# Side-chain substitutions in an antibody against HypA

The target is the hydrogenase maturation nickel metallochaperone HypA from Atribacterota.

Target sequence: MHELRLVREVFEDLLRRGEAEGLQRITRVYLRMGDFTEIDPEVLRYFFTEESRGTILEGAELVIEHSPLRELRLLSFEGE

Starting Fv, with heavy chain (HC) and light chain (LC) each numbered sequentially: VH: EVQLQQSGAELVKPGASVKLSCTASGFNIRNLVLHWVKQRPEQGLEWIGRIAFRNGKTKYDPKFQGKATITADTSSNTAYLQLSSLTSEDTAVYYCARLFLDNYWGQGTTLTVSS VL: DIVLTQSQKFMSTSVGDRVSVTCKASQNVKKYLAWYQQKPGQSPKALIYSPTLYDSGVPDRFTGSGSGTDFTLTISNVQSEDLAEYFCQQLYNEFYTFGGGTKLEIK

In silico complex, binder last:
Amino acid sequence: MHELRLVREVFEDLLRRGEAEGLQRITRVYLRMGDFTEIDPEVLRYFFTEESRGTILEGAELVIEHSPLRELRLLSFEGE
Amino acid sequence: EVQLQQSGAELVKPGASVKLSCTASGFNIRNLVLHWVKQRPEQGLEWIGRIAFRNGKTKYDPKFQGKATITADTSSNTAYLQLSSLTSEDTAVYYCARLFLDNYWGQGTTLTVSS
Amino acid sequence: DIVLTQSQKFMSTSVGDRVSVTCKASQNVKKYLAWYQQKPGQSPKALIYSPTLYDSGVPDRFTGSGSGTDFTLTISNVQSEDLAEYFCQQLYNEFYTFGGGTKLEIK
Repeated sequence: MHELRLVREVFEDLLRRGEAEGLQRITRVYLRMGDFTEIDPEVLRYFFTEESRGTILEGAELVIEHSPLRELRLLSFEGE
Repeated sequence: EVQLQQSGAELVKPGASVKLSCTASGFNIRNLVLHWVKQRPEQGLEWIGRIAFRNGKTKYDPKFQGKATITADTSSNTAYLQLSSLTSEDTAVYYCARLFLDNYWGQGTTLTVSS
Repeated sequence: DIVLTQSQKFMSTSVGDRVSVTCKASQNVKKYLAWYQQKPGQSPKALIYSPTLYDSGVPDRFTGSGSGTDFTLTISNVQSEDLAEYFCQQLYNEFYTFGGGTKLEIK
């Protein structure tokens, strides 16, 4: 499985939801992340930071909690 | 069903300027960030810079400061690469692209700078 | 300024063989390096963000390895459709430097 696809899907979901809510920016994102072989929280934060440049997600803080399941799940987000 | 459609080949003289275009479709324009990349057969690929459609903010590789100017027109979903004071070193194929997780490249525009 | 050097400018191999394309960074880029494939007449296509495959369309015979300054793209069981030029790209800083490329011929 290509674990970067999961990161892309979460990122796209956030952009879609933030636009649907009419947000000017998203300031904080809450994620639940299990154990993977290719990605970890550090890699996730890196790709998220780079991909968010120029979007409503730029500068958003990622709050990542551990999951006992092999998942990457968007829990909630905050914005203005 | 995304597409990055680039303008056609250009043949220009040294000292002139040229403006290349890249029109995006199938993207969320408000969150679109486009990159420009130069390719020469002997030099490989060189990142030129990027532009965010949301606010027009750019970033350039220092080697292209003063040579390249990147702009965008959100009403036409089009980004532009302007190259000034052309020399033979500017002869290349120029790509517009999305990089990182949403990786997609235009077809390229050949620029030939010749006397 | 991060410089990526692909010292192999040209390589020739045969179908079924194993080849390794190398990329050396002028400074530590951790694991943030990508590999691209460009077939004749086509635009570049992302293969790998080291060590992971970009998407499921990339054959498992492509693998990326390395960290820090020394990186390798390995193609196992080379196929005729792997005839292409291969580029590395650093993703460590916002200038996204590319290597000079390695052309692979299949005989």

All structures and effects on binding here are a prediction model's estimates, presumably reasonable but never measured.

## 1. HC N31Q and LC Y49L

HC N31Q with LC Y49L is predicted to improve binding over the starting design, making this mutant the current lead. In CDR-H1, Asn31 touches target Leu15 and Thr55 and hydrogen-bonds to Glu19 and the Ile56 backbone. The longer Gln keeps these interactions and also packs against Glu19 and Ile56. In the LC framework, Leu49 keeps tyrosine's contact with target Phe47 but loses Leu4. Glutamine's reach may help, though neither substitution is tested alone.

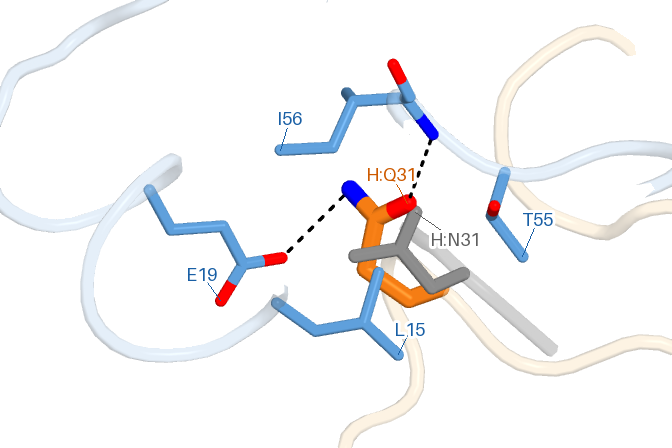
HC N31Q beside target Leu15, Glu19, Thr55 and Ile56, with the old side chain gray, the new one orange and target residues blue. Throughout, dashed lines are the polar contacts of just the one model drawn; the text goes by what most predictions agree on, which may be fewer bonds.

## 2. HC F100V

With HC F100V, the current lead is expected to be roughly matched as a binder, so Phe stays. Both side chains at this CDR-H3 position rest against target Glu50, suggesting that the contact does not require an aromatic ring.

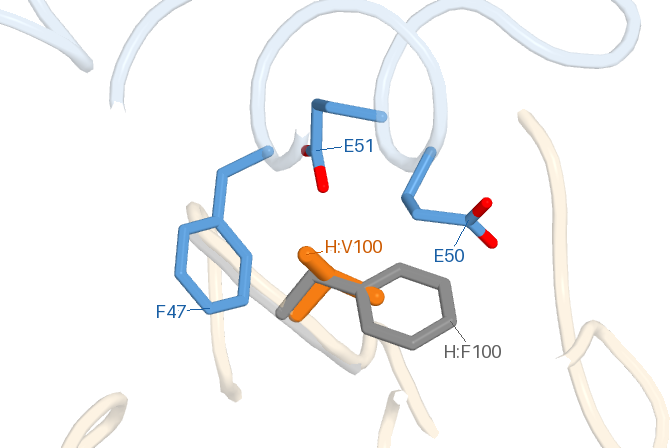
HC F100V with target Phe47, Glu50 and Glu51.

## 3. HC N28S and LC L49Y

The mutant bearing HC N28S and LC L49Y is modelled to engage the target less tightly than the current lead, and is dropped. In CDR-H1, Asn28 hydrogen-bonds to target Glu19, whereas the shorter Ser finds no steady partner. LC Tyr49 regains target Leu4 alongside Phe47. The lost hydrogen bond is a plausible cost, but the returning tyrosine could also contribute.

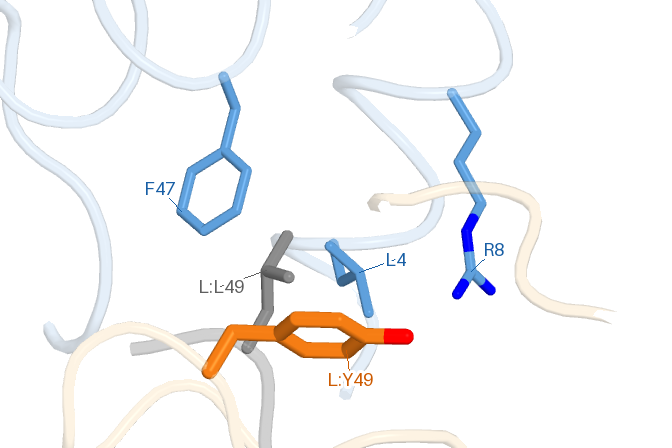
LC L49Y with target Leu4, Arg8 and Phe47.

## 4. HC Q31T and LC L49Y

HC Q31T with LC L49Y is predicted to weaken binding greatly, and neither is kept. The mutant cannot be placed reliably on the target, so its contacts are unknown. Short, branched Thr may be unable to span target Glu19 and the Ile56 backbone as Gln does. Tyr49 also appears in the milder loss of mutant 3, which casts suspicion on Thr31 without proving it responsible.

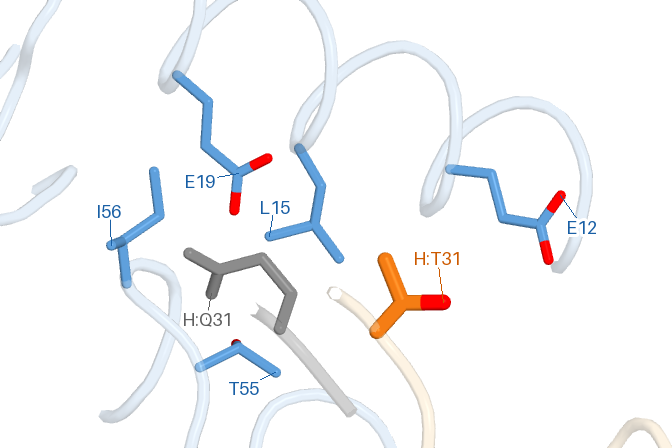
HC Q31T with target Glu12, Leu15, Glu19, Thr55 and Ile56.

## 5. HC D102F

If HC D102F is made, the current lead is expected to be outperformed, so this mutant takes over. In CDR-H3, Asp102 puts a negative charge near target Glu12. Phe instead lies against target Arg8, Phe11, Glu12 and Glu51, while HC Arg98 gains a salt bridge to Glu12. This lone substitution probably both relieves repulsion and buries surface, since even charged residues offer nonpolar stems to pack against.

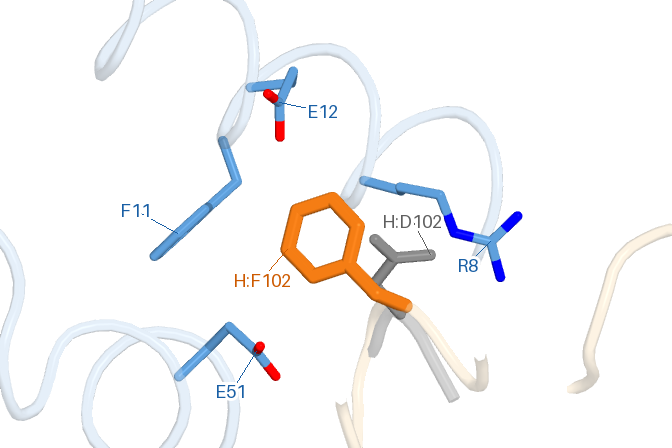
HC D102F among target Arg8, Phe11, Glu12 and Glu51.

## 6. HC A52G and HC L101M

The mutant carrying HC A52G and HC L101M is computed to bind about as tightly as the current lead, which stays. Losing the methyl group at CDR-H2 position 52 leaves only a grazing contact with target Gly54. In CDR-H3, Met101 reproduces leucine's packing against target Leu4, Val7, Phe47 and Glu51, and its backbone hydrogen bonds to Arg8 and Glu51. Another flexible hydrophobic side chain apparently fits here.

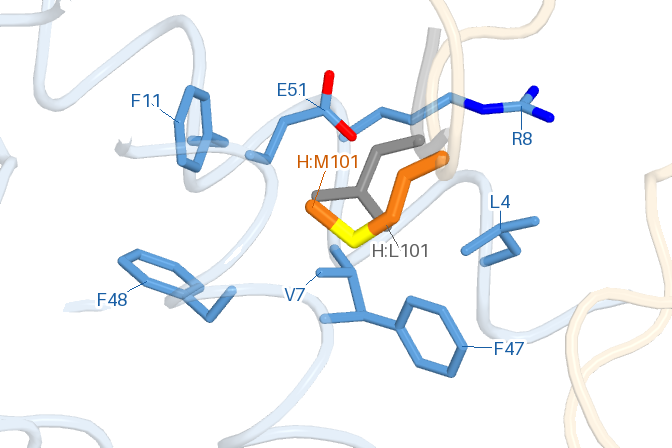
HC L101M among target Leu4, Val7, Arg8, Phe11, Phe47, Phe48 and Glu51.

## 7. LC T52P and LC L53M

LC T52P with LC L53M has little predicted effect on binding, and neither is adopted. In CDR-L2, Pro52 settles against target Glu38, which Thr only brushes. Met53 trades leucine's contacts with target Glu3 and Leu4 for Ile39. HC Leu101 and LC Asp55 also lose Leu4, so gains and losses may cancel.

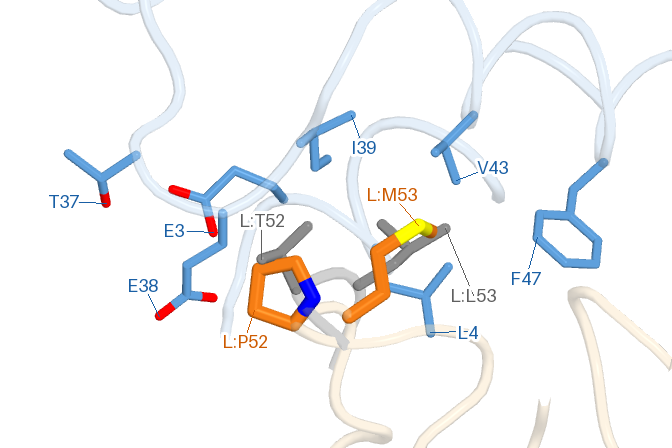
LC T52P and L53M near target Glu3, Leu4, Glu38, Ile39, Val43 and Phe47.

## 8. HC F102L

With HC F102L, the current lead should be about equalled in predicted binding, and Phe remains. Leu covers the same target residues, Arg8, Phe11, Glu12 and Glu51, and adds a backbone hydrogen bond to Glu51. Elsewhere, LC Glu94 loses its salt bridge to target Arg53. Position 102 seems to need uncharged bulk more than a ring.

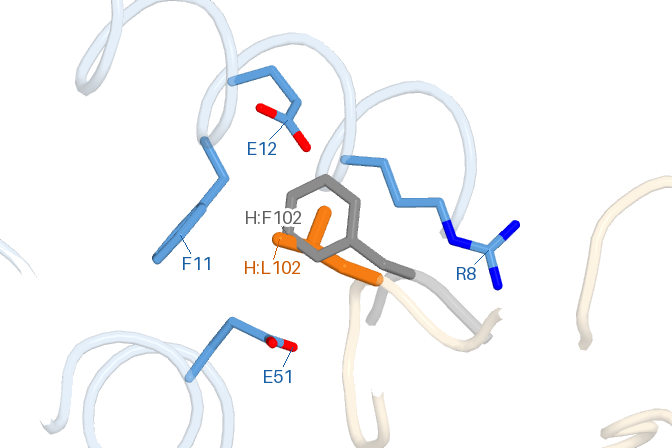
HC F102L among target Arg8, Phe11, Glu12 and Glu51.

## 9. HC V33I and HC L101E

The mutant bearing HC V33I and HC L101E is predicted to bind far less tightly than the current lead, and is discarded. No dependable model of the complex emerges. In the lead's arrangement, Glu101 would bring a carboxylate among target Leu4, Val7 and Phe47 and close to Glu51, likely incurring both desolvation and repulsion. Ile33 in CDR-H1 might also crowd target Gly54, which Val already touches.

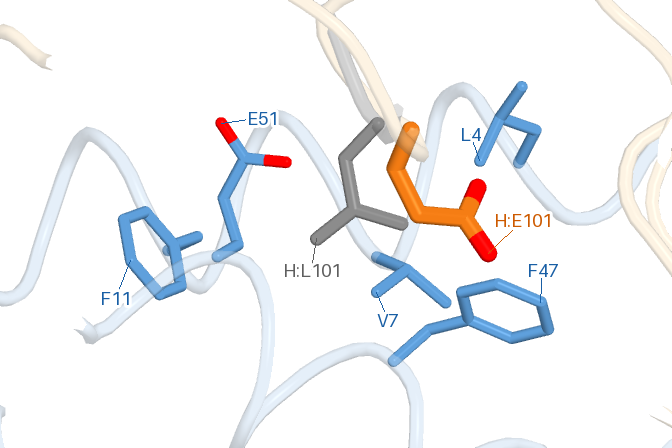
HC L101E laid onto the earlier design's pose, with target Leu4, Val7, Phe11, Phe47 and Glu51.

## 10. HC R54L and HC F102Y

HC R54L with HC F102Y leaves predicted binding about unchanged, so the current lead stands. In CDR-H2, Leu54 keeps target Thr55 but gives up arginine's contact with Ile56 and hydrogen bond to the Gln24 backbone. Tyr102 preserves the ring's packing and hydrogen-bonds to target Glu12, while HC Arg98 loses its salt bridge to that residue. The changes may offset one another, or each may matter little.

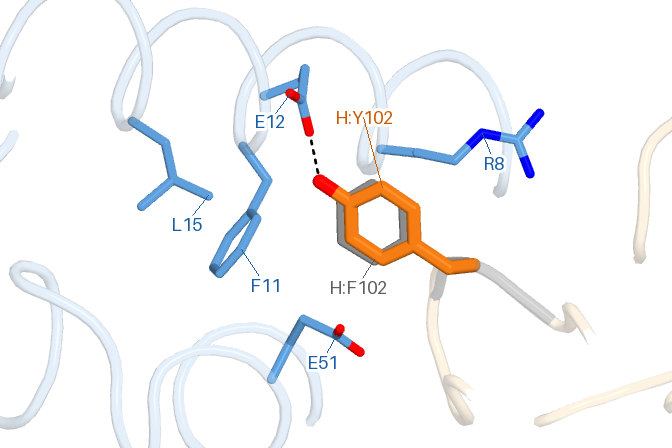
HC F102Y among target Arg8, Phe11, Glu12, Leu15 and Glu51.

## 11. HC L101D and LC Y92W

If HC L101D and LC Y92W are introduced, the current lead is expected to remain much the better binder, so both are rejected. Asp101 contacts target Arg8 but loses leucine's hydrophobic partners and the backbone hydrogen bond to Glu51, whose negative charge it now faces. In CDR-L3, Trp92 only grazes target Tyr46, lacking the backbone hydrogen bond Tyr92 makes to it. Together with mutant 9, this suggests that acids suit position 101 poorly, although both mutants carry a second substitution.

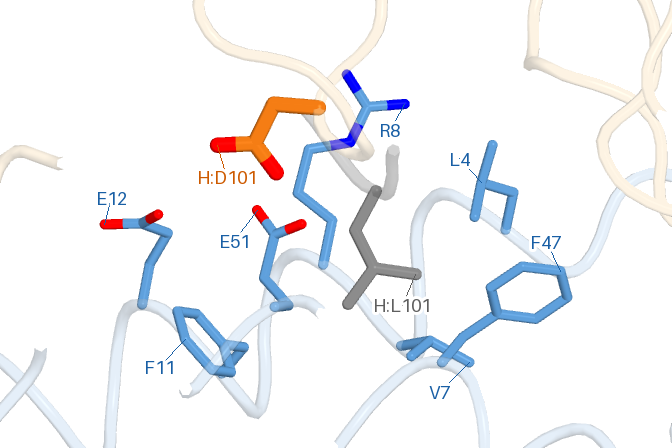
HC L101D among target Leu4, Val7, Arg8, Phe11, Glu12, Phe47 and Glu51.

## 12. HC R30T and HC F102L

The mutant with HC R30T and HC F102L is modelled to hold the target about as tightly as the current lead, and is not retained. In CDR-H1, Thr30 hydrogen-bonds to target Glu19, which Arg only skims. Leu102 behaves as in mutant 8, where it is neutral alone, so the new bond to Glu19 apparently adds little.

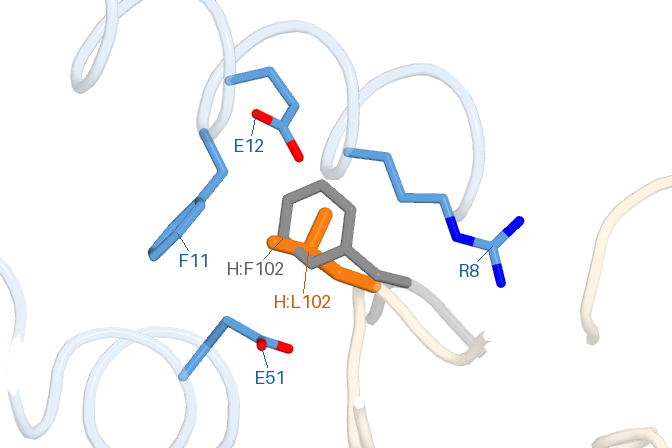
HC F102L beside target Arg8, Phe11, Glu12 and Glu51.

## 13. HC R30I and HC A52R

HC R30I with HC A52R is predicted to weaken binding, and the current lead stays. Ile30 loses arginine's marginal contact with target Glu19. Arg52 replaces alanine's fit against target Gly54 with a positive charge near Arg53, and HC Gln31 loses its hold on target Ile56. Repulsion and crowding at this target loop are plausible causes, though Ile30 may share the cost.

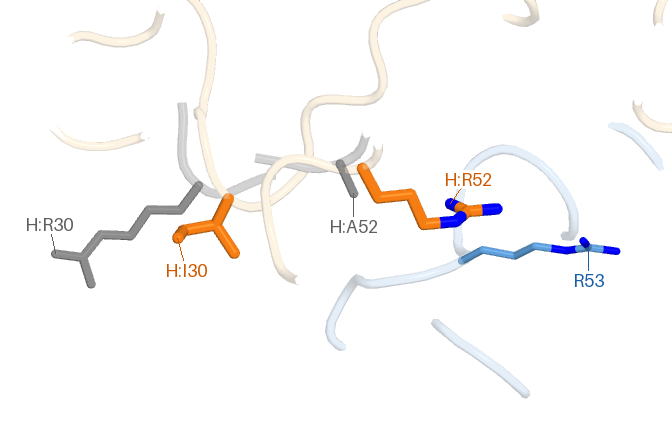
HC A52R and R30I with target Arg53, the old binder laid onto the new pose.

## 14. HC L101S and LC Y92F

With HC L101S and LC Y92F, the current lead is expected to be roughly matched, and it is kept. Ser101 loses target Val7 and Phe47, but preserves the backbone hydrogen bonds to Arg8 and Glu51 and adds a side-chain bond to Glu51. LC Phe92 retains the backbone bond to target Tyr46. Hydrophobic bulk at 101 thus appears replaceable, and the losses with Asp and Glu more likely reflect charge.

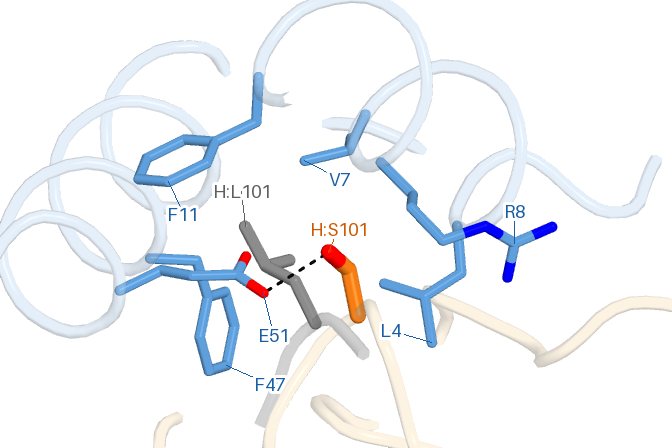
HC L101S among target Leu4, Val7, Arg8, Phe11, Phe47 and Glu51.

## 15. HC L99I and LC E94K

The mutant bearing HC L99I and LC E94K is predicted to engage the target more tightly than the current lead, and replaces it. In CDR-H3, Ile99 is as peripheral to target Glu51 as Leu is. In CDR-L3, Lys94 gives up glutamate's salt bridge to target Arg53 and finds no stable partner. HC Phe102 gains a backbone hydrogen bond to target Glu51, but other contacts disappear, so the contacts do not readily explain the gain.

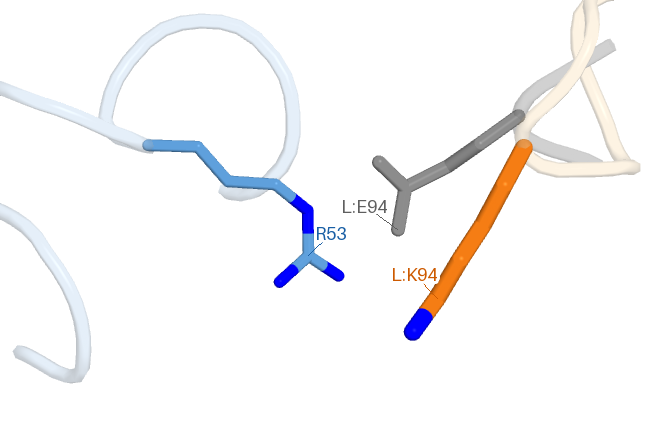
LC E94K with target Arg53.

## 16. HC N103K and LC S56I

HC N103K with LC S56I is predicted to strengthen binding, and this mutant becomes the current lead. In CDR-H3, Lys103, like Asn, makes only glancing contact with target Arg8. In CDR-L2, Ser56 merely brushes target His2, whereas Ile lies against Arg5. HC Leu101 also gains packing against target Arg8 and Phe11. The added nonpolar contact may help, but the two substitutions cannot be credited separately.

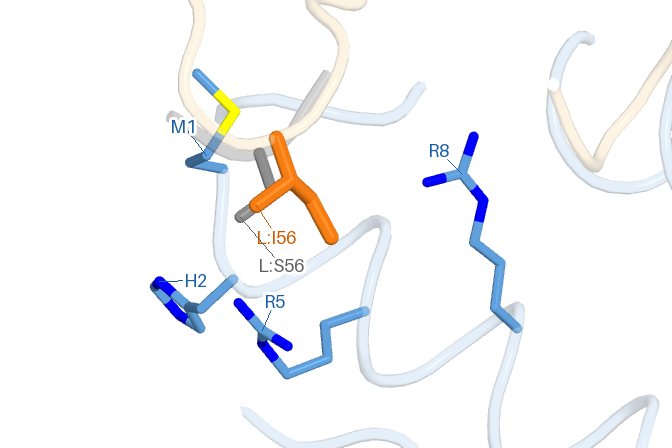
LC S56I near target Met1, His2, Arg5 and Arg8.

## 17. LC D55L and LC Y92D

If LC D55L and LC Y92D are made, the current lead is expected to be the better binder, so neither is kept. In CDR-L2, Leu55 forfeits aspartate's salt bridge to target Arg8 and makes only faint contact with Leu4 and Arg8. Asp92 keeps the backbone hydrogen bond to target Tyr46 but loses tyrosine's packing against it. Either loss could account for the decline.

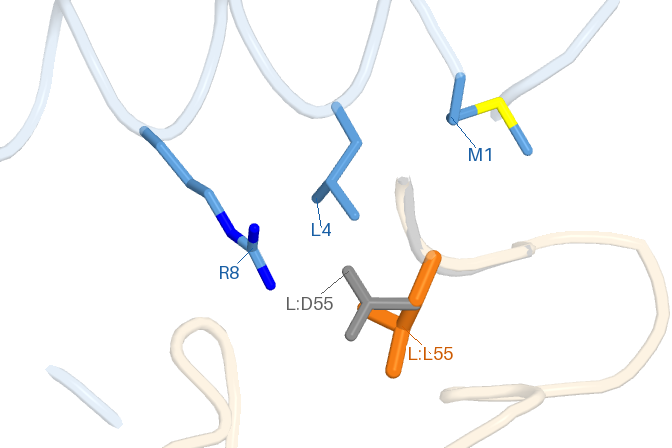
LC D55L near target Met1, Leu4 and Arg8.

## The final design

Mutant 16 is the best overall, with a confidently modelled interface and far better predicted binding than the start. It carries HC N31Q, L99I, D102F and N103K, and LC Y49L, S56I and E94K.

Final sequence: VH: EVQLQQSGAELVKPGASVKLSCTASGFNIRQLVLHWVKQRPEQGLEWIGRIAFRNGKTKYDPKFQGKATITADTSSNTAYLQLSSLTSEDTAVYYCARIFLFKYWGQGTTLTVSS VL: DIVLTQSQKFMSTSVGDRVSVTCKASQNVKKYLAWYQQKPGQSPKALILSPTLYDIGVPDRFTGSGSGTDFTLTISNVQSEDLAEYFCQQLYNKFYTFGGGTKLEIK

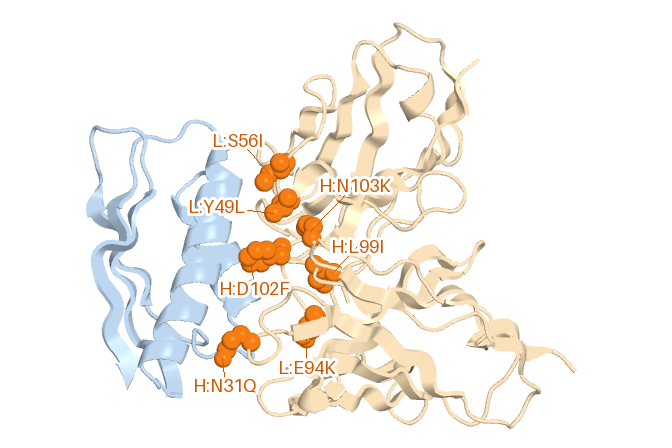
The final complex, with the target pale blue, the binder pale orange and side chains that differ from the start as orange spheres.

## What this target wants from a binder

The predictions favor a CDR-H3 lying against the target helices that carry Arg8, Phe11, Phe47 and Glu51. The clearest preference is at HC 102, where Phe improves on Asp, and Leu or Tyr appears comparable. HC 101 accepts uncharged Leu, Met or Ser, each with backbone hydrogen bonds to target Arg8 and Glu51. HC 100 accepts Phe or Val, and HC Arg98 pairs with target Glu51.

Near target Glu19 and the loop from Arg53 to Ile56, the favored designs have the amides HC Asn28 and Gln31, and a small residue at HC 52. They also have hydrophobic LC Leu49 and Ile56, LC Asp55 opposite target Arg8, and an aromatic LC 92 beside target Tyr46. These preferences come from paired substitutions and are less certain.

The predictions argue against acids at HC 101 or 102 and, more tentatively, against Arg at HC 52, shortening HC 28 or 31, and removing the LC Asp55 salt bridge together with the Tyr92 ring.